The target was a ketosteroid isomerase-like protein from Paraliobacillus.

Target sequence: MDKHIFFQQFNEALMKGDLSFILASVTDDVSWTMIGNDVIEGKDKLANVLGSMDHTMEYNVKLDHIIIQDLEAAVNGTIEVTTSLNELKTYGFCDIYLLNNKVDGKIKEIKSYVIQQ

Starting minibinder sequence: RRRRRRRLRRRIRRARRRLLALADPDDADLLEEIFDELENGKLTPYQLKIAYDIVADNPEARRLFRELMRVVRELRAIEEEDSEDEEERRRRR

Computed backbone of the complex, before any changes:
């Protein structure tokens, strides 16, 4: 699969909470770091934290750039959420990925940067 | 088992209450929605990003959120084991 299409599909799965696709796309020893905050280590822990597609909170994600070099990728964009009080909040993010292989690789590492705009 | 689940639920309630008290009031409704999604196993990675941004500037809030994540994960693991044990008992009857 083209890596650009793969990262588009992976981020769509993140938006929907498509846990099956997310877990199939990462290594067993995956790490996901929220920079400055916390790290989720291992596919089992990731599965226990993340939800299914049937979430009730409404938000929209727009991907701005997908930049790929060898085993690394950067995806940035914005998250828009409307609170139950009808307030719109916007967050900018950048995710840095490391793949385990150049061909048909799985995500071994995600580092996420997020800030309210 | 039941005593452990009750202790974990109390820790979750305490952590949620403390987090809401520390957070910006403007973020309270959003945090409540995220906490509900987390406890119900519906949290997406983008909702998780939002939660971490809300707690980023307060070290105690960051610590409490990490504790909440850990305790919810532990509680769900216990509940999953109990469901599997019940299914096995049903099959053997």
């Amino acid at each position: 699969m083209d890596k650009h299409i793969f990262f588009q599909q992976f981020n769509e799965a993140l938006m929907k909470g498509d846990l099956s696709f997310i877990l199939a796309s990462v290594t067993d020893d995956v790490s996901w770091t929220m920079i400055g905050n916390d790290v989720i280590e291992g596919k089992d822990k990731l599965a226990n934290v993340l939800g299914s597609m049937d979430h009730t909170m409404e938000y929209n994600v727009k991907l701005d750039h997908i930049i790929i070099q060898d085993l690394e990728a950067a995806v940035n964009g914005t998250i828009e959420v409307t609170t139950s009080l009808n307030e719109l909040k916007t967050y900018g993010f950048c995710d840095i990925y490391l793949l385990n292989n150049k061909v048909d690789g799985k995500i071994k590492e995600i580092k996420s940067y997020v800030i309210q705009q | 088992r039941r005593r452990r689940r009750r202790r974990l639920r109390r820790r979750i309630r305490r952590a949620r209450r403390r987090l809401l008290a520390l957070a910006d009031p403007d973020d309270a409704d959003l945090l409540e929605e995220i906490f509900d999604e987390l406890e119900n196993g519906k949290l997406t990675p983008y909702q998780l990003k939002i939660a971490y941004d809300i707690v980023a500037d307060n070290p105690e809030a960051r610590r409490l959120f990490r504790e909440l994540m850990r305790v919810v994960r532990e509680l769900r693991a216990i509940e999953e084991e109990d469901s599997e044990d019940e299914e096995e008992r049903r099959r053997r009857r």

All structures and changes in binding described here were predicted by a computational model, not measured.

For the first design, Y46R+I50V+R66P+R73K, binding was expected to be far weaker than that of the starting binder. Binder Y46 had hydrogen-bonded to target N11 within a largely hydrophobic pocket (L14, M15, Y59, V61, I79, F93), while binder I50 lay against target I79 and Y91. The mutant could not be placed reliably on the target. A buried charge or a proline in the fourth helix may have been responsible.

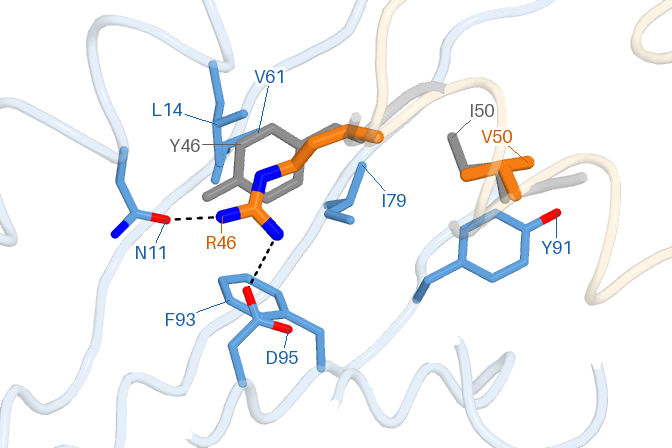
Y46R+I50V with target N11, L14, I79, Y91 and F93; old side chains are gray, new ones orange and target residues blue. The close-ups each come from a single predicted structure, whose polar contacts are dashed; the text goes by what most predictions agree on, which may be fewer bonds.

The predicted affinity of D27E+L30F+K42P+R73Y sank far below that of the starting binder. Binder D27 had formed a salt bridge with target K89, and binder L30 had rested on target M57 and V81. The modelled complex was again too uncertain to show which mutation mattered.

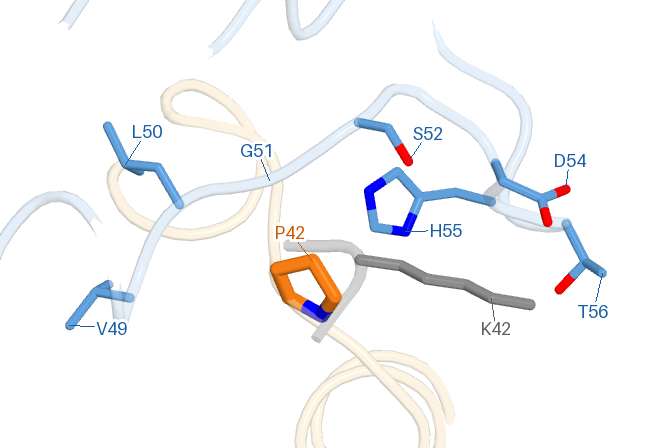
K42P with target V49, L50, G51, S52 and H55.

Relative to the starting binder, P45S was predicted to bind better, and it was carried forward. At the beginning of the third helix, proline had touched target L14, W32 and L50, whereas serine touched only W32. These contacts did not explain the gain, although a less constrained backbone may have helped.

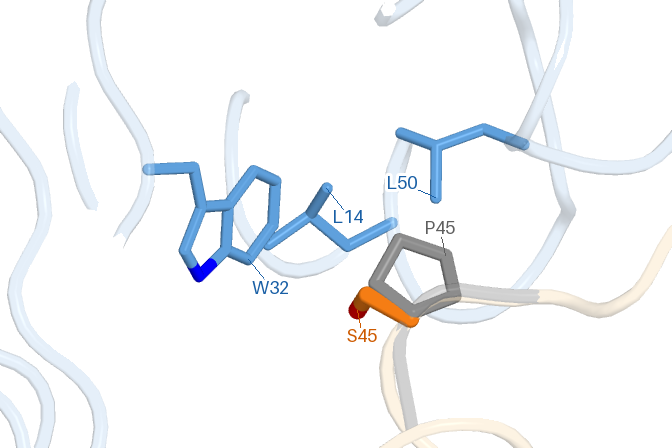
P45S with target L14, W32 and L50.

The next design introduced E33M+Y46F+L48Y+I50T, with essentially no change in computed binding, and was not kept. Binder F46 stayed in the pocket without the hydrogen bond to target N11, while binder T50 and Y48 gained bonds to target Y59 and the V49 backbone, respectively. Gains may have offset losses.

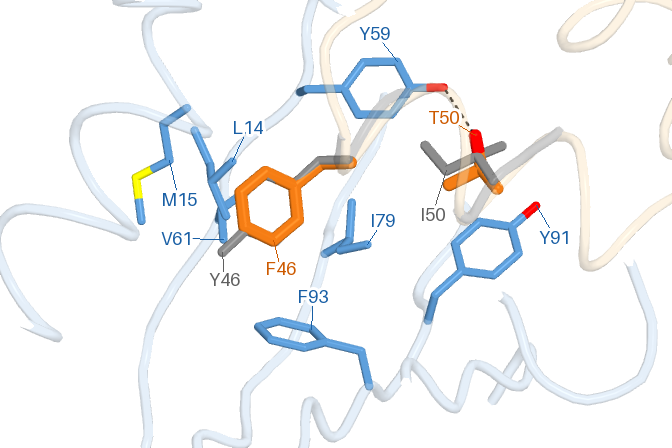
Y46F+I50T with target L14, Y59, I79, Y91 and F93.

D26G+E37L+K49Q was expected to bind far more weakly than the best design so far. Binder E37 had hydrogen-bonded to target T56 and the M57 backbone, which a leucine side chain cannot do. Binder K49 had reached along target I79, F93 and V114 to a salt bridge with D95, whereas glutamine touched only V114. Losing either polar anchor could have been costly.

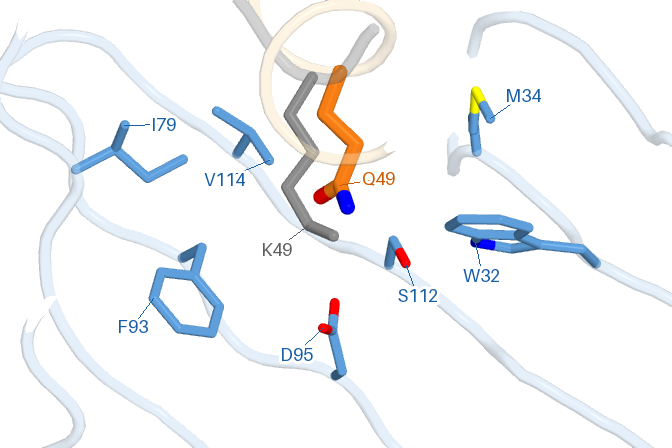
K49Q with target I79, F93, D95 and V114.

The prediction for E37R+K42L+Y52R+R62I was a large loss in affinity. Binder R37 left target T56 and M57 for S52 and D54. Binder L42 gave up lysine's contacts along target A47 to G51 for a glancing touch, and binder R52 lacked tyrosine's hydrogen bond to target D38. Binder I62 only grazed target N37. These effects could not be separated.

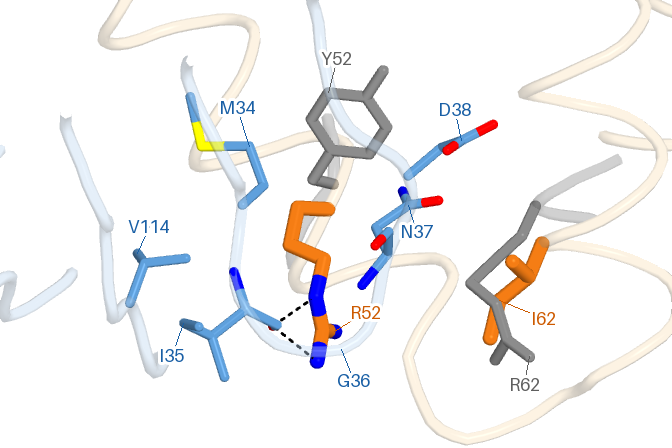
Y52R+R62I with target M34, G36, N37 and D38.

For Y46R alone, binding was expected to be weaker than that of the best design so far. Arginine bonded to the backbone of target M15 but lost the bond to N11 and the packing against L14, V61 and F93. This suggested that the pocket suited an aromatic ring better than a flexible, charged side chain.

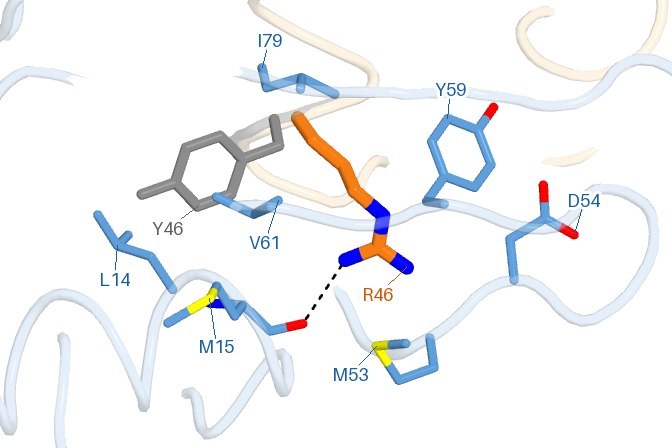
Y46R with target L14, M15, Y59, V61 and I79.

The modelled affinity of D29S+S45G+R76H rose above that of the best design so far, and all three mutations were retained. Binder S29 added a hydrogen bond to target S84, and binder G45 made a main-chain hydrogen bond with target L14, perhaps because the lack of a side chain allowed a closer approach. Binder position 76 made no lasting contact before or after. No mutation could be credited individually.

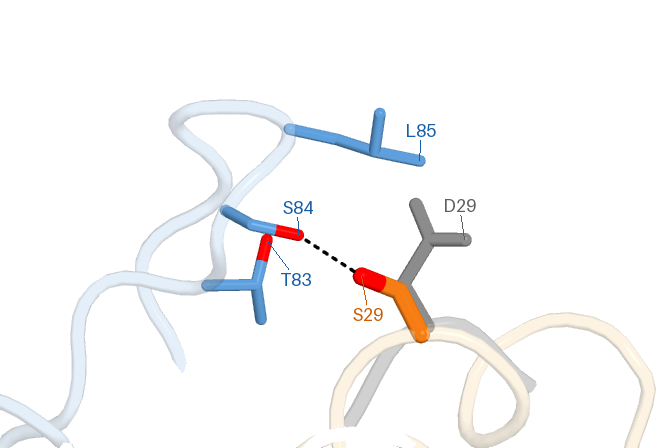
D29S with target T83, S84 and L85.

Relative to this new best design, D26Q+L30Y+E37K was predicted to bind far worse. Binder K37 formed a salt bridge with target D54 but abandoned H55, T56 and M57. Binder Q26 lost the backbone bond to target K89, and binder Y30 kept target M57 and V81 but not Y91. The new charge pair, probably exposed to water, apparently could not compensate.

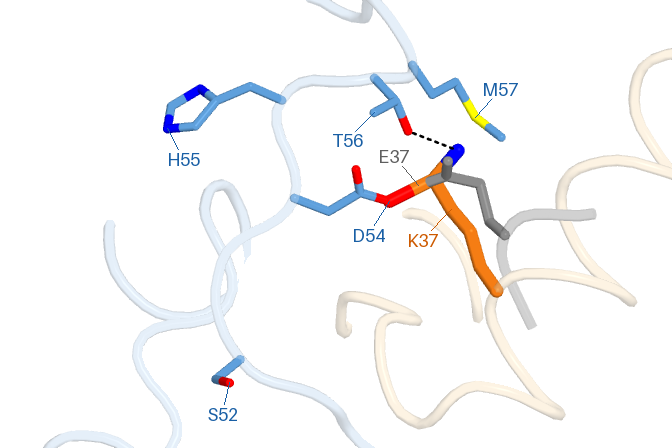
E37K with target D54, H55, T56 and M57.

Y46R was then introduced again, now beside binder G45, and the computed outcome was a steep decline. Arginine hydrogen-bonded to target H55 and the M15 backbone but withdrew from N11, L14, V61, I79 and F93. Binder E37 also lost its bonds to target T56, suggesting that the disturbance spread beyond the pocket.

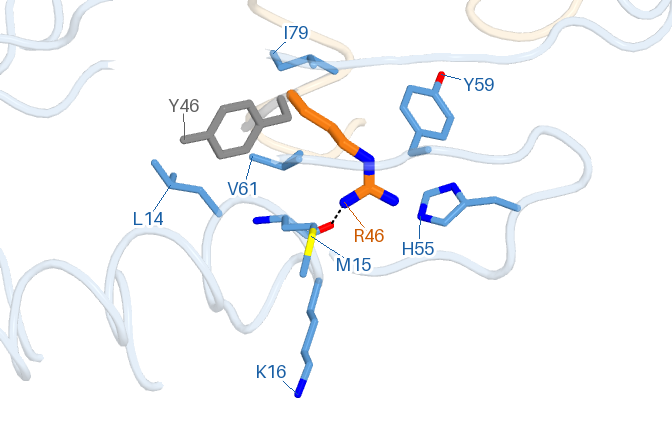
Y46R with target L14, M15, H55, Y59 and I79.

S29E+L43I+D53A+A77R was expected to bind more tightly than the best design so far, and was carried forward. Binder E29 bonded to both the side chain and backbone of target S84. The backbones of binder I43 and R77 gained bonds to target V49 and N48, respectively. Binder A53 remained against target Y91 and V114, a largely nonpolar patch that may suit a methyl group better than a carboxylate. Any of these could have contributed.

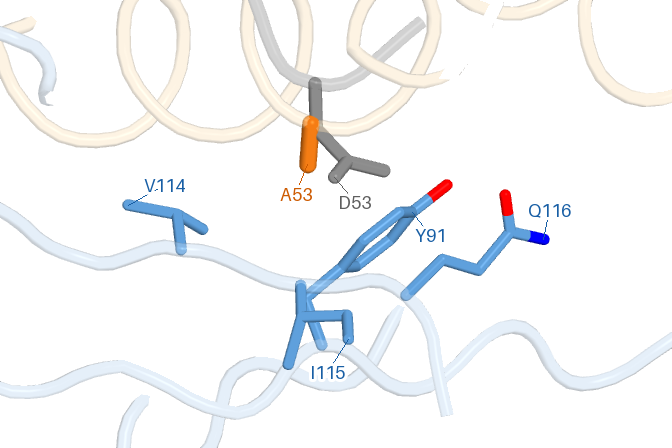
D53A with target Y91, V114, I115 and Q116.

The prediction for D82Y was no real difference, and it was not adopted. Neither side chain at this position in the fourth helix made steady contact with the target, which probably explained the indifference.

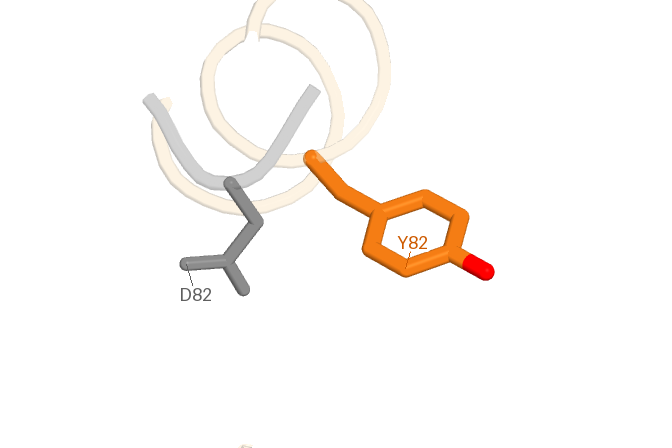
D82Y, with no target residue near enough to be drawn.

For L38V+G45S+M69R+V72A, binding was expected to be weaker than that of the best design so far. Binder S45 returned to target W32 and lost glycine's bond with L14. Binder R69 exchanged hydrophobic contact with target V49 for a salt bridge with D38. These seemed the likelier causes, since binder L38 and V72 had only brushed the target.

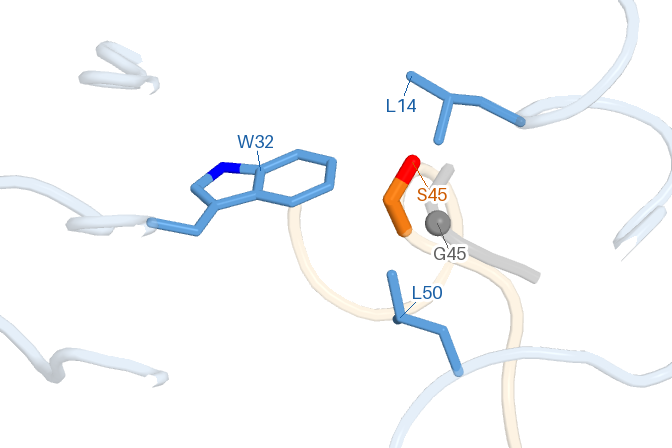
G45S with target L14, W32 and L50.

The predicted affinity of R73V stayed level with that of the best design so far, which was left unchanged. Arginine had lain against target N48 and V49, which valine scarcely reached, so this contact from the fourth helix appeared to contribute little.

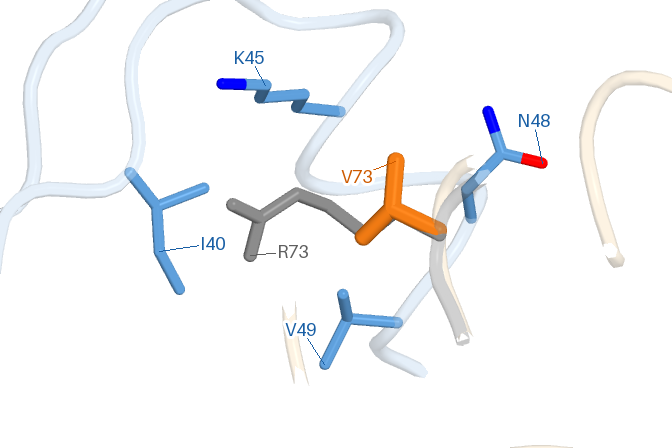
R73V with target K45, N48 and V49.

Relative to the best design so far, I50V was predicted to bind about the same, and was not retained. Valine preserved the packing against target I79 and Y91 and also touched Y59, suggesting that a slightly smaller hydrophobic residue sufficed.

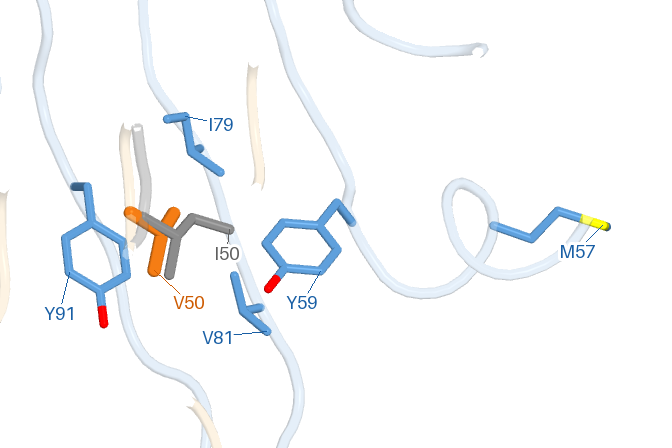
I50V with target Y59, I79 and Y91.

Another design introduced E37S+Y46W+K49H, and the modelled outcome was a large decline. Binder W46 still occupied the pocket, but binder S37 hardly reached target T56, and binder H49 offered hydrogen bonds to target D95 and S112 in place of the salt bridge. Weakened polar anchors or the bulk of tryptophan may have been to blame.

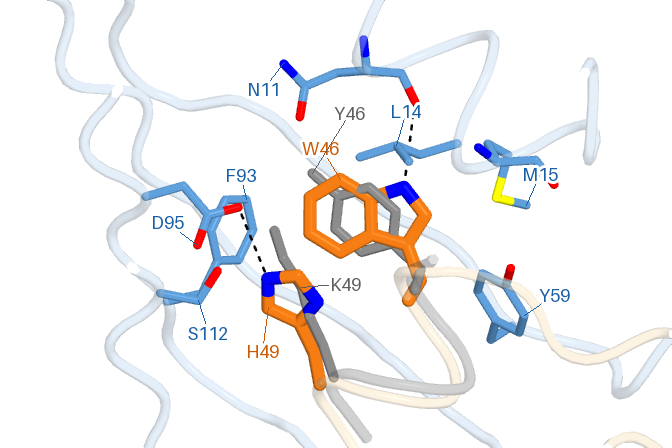
Y46W+K49H with target N11, L14, F93, D95 and S112.

E29R+Y46F+I50Q+R66F was expected to bind far more weakly than the best design so far. Binder R29 traded its bonds to target S84 for a salt bridge with E87, while binder F46 and F66 lost the bonds to target N11 and N37, respectively. Binder Q50 bonded to target Y59 and Y91 but left I79. Because Y46F had appeared earlier in a neutral combination, the other mutations were more suspect.

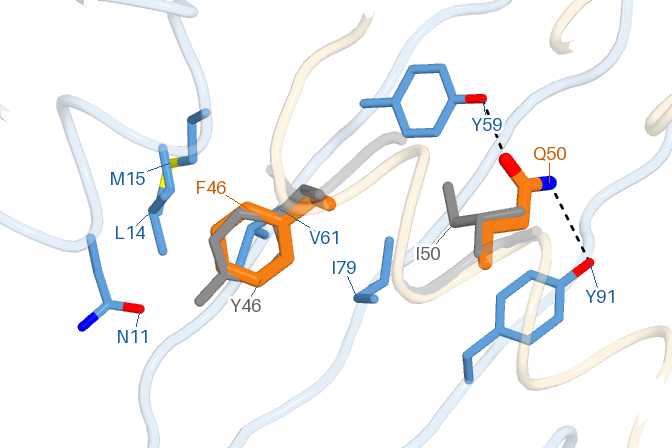
Y46F+I50Q with target N11, Y59, I79 and Y91.

The best design overall carried D29E+L43I+P45G+D53A+R76H+A77R relative to the starting binder. It was predicted to bind far better, with a confidently modelled interface.

Final sequence: RRRRRRRLRRRIRRARRRLLALADPDDAELLEEIFDELENGKITGYQLKIAYAIVADNPEARRLFRELMRVVRELHRIEEEDSEDEEERRRRR

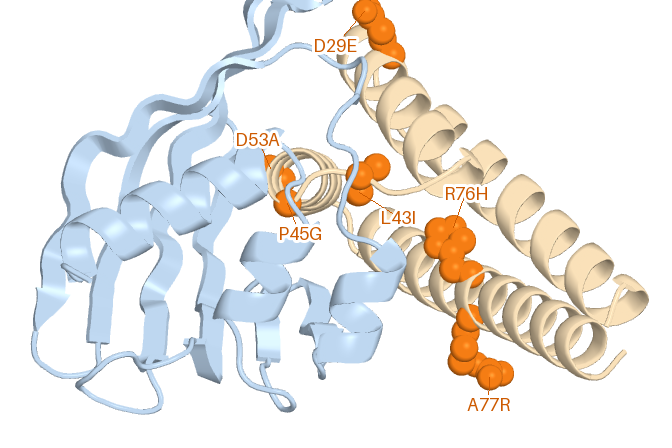
The final complex, with the target pale blue, the binder pale orange and side chains that differ from the start shown as orange spheres.

Taken together, the predictions favored a binder whose third helix placed an aromatic residue, Y46, in the target pocket around L14, M15, V61, I79 and F93. Nearby, they favored a long positive side chain, binder K49, reaching target D95, and isoleucine or valine at binder position 50 against target I79 and Y91. Binder E37 held the target loop at T56 and M57, binder K42 ran along target A47 to S52, and binder Y52 bonded to target D38. Support for these three and for K49 came only from combined mutations.

At binder position 45, the predictions preferred serine to proline. Glycine there, glutamate at 29 and alanine at 53 were favored as parts of combinations, while positions 73 and 82 tolerated the substitutions tried. The predictions argued most directly against arginine in the aromatic pocket. They also disfavored every design that replaced binder E37 or K49, or that traded established hydrogen bonds or hydrophobic packing for a new salt bridge with target D38, D54 or E87.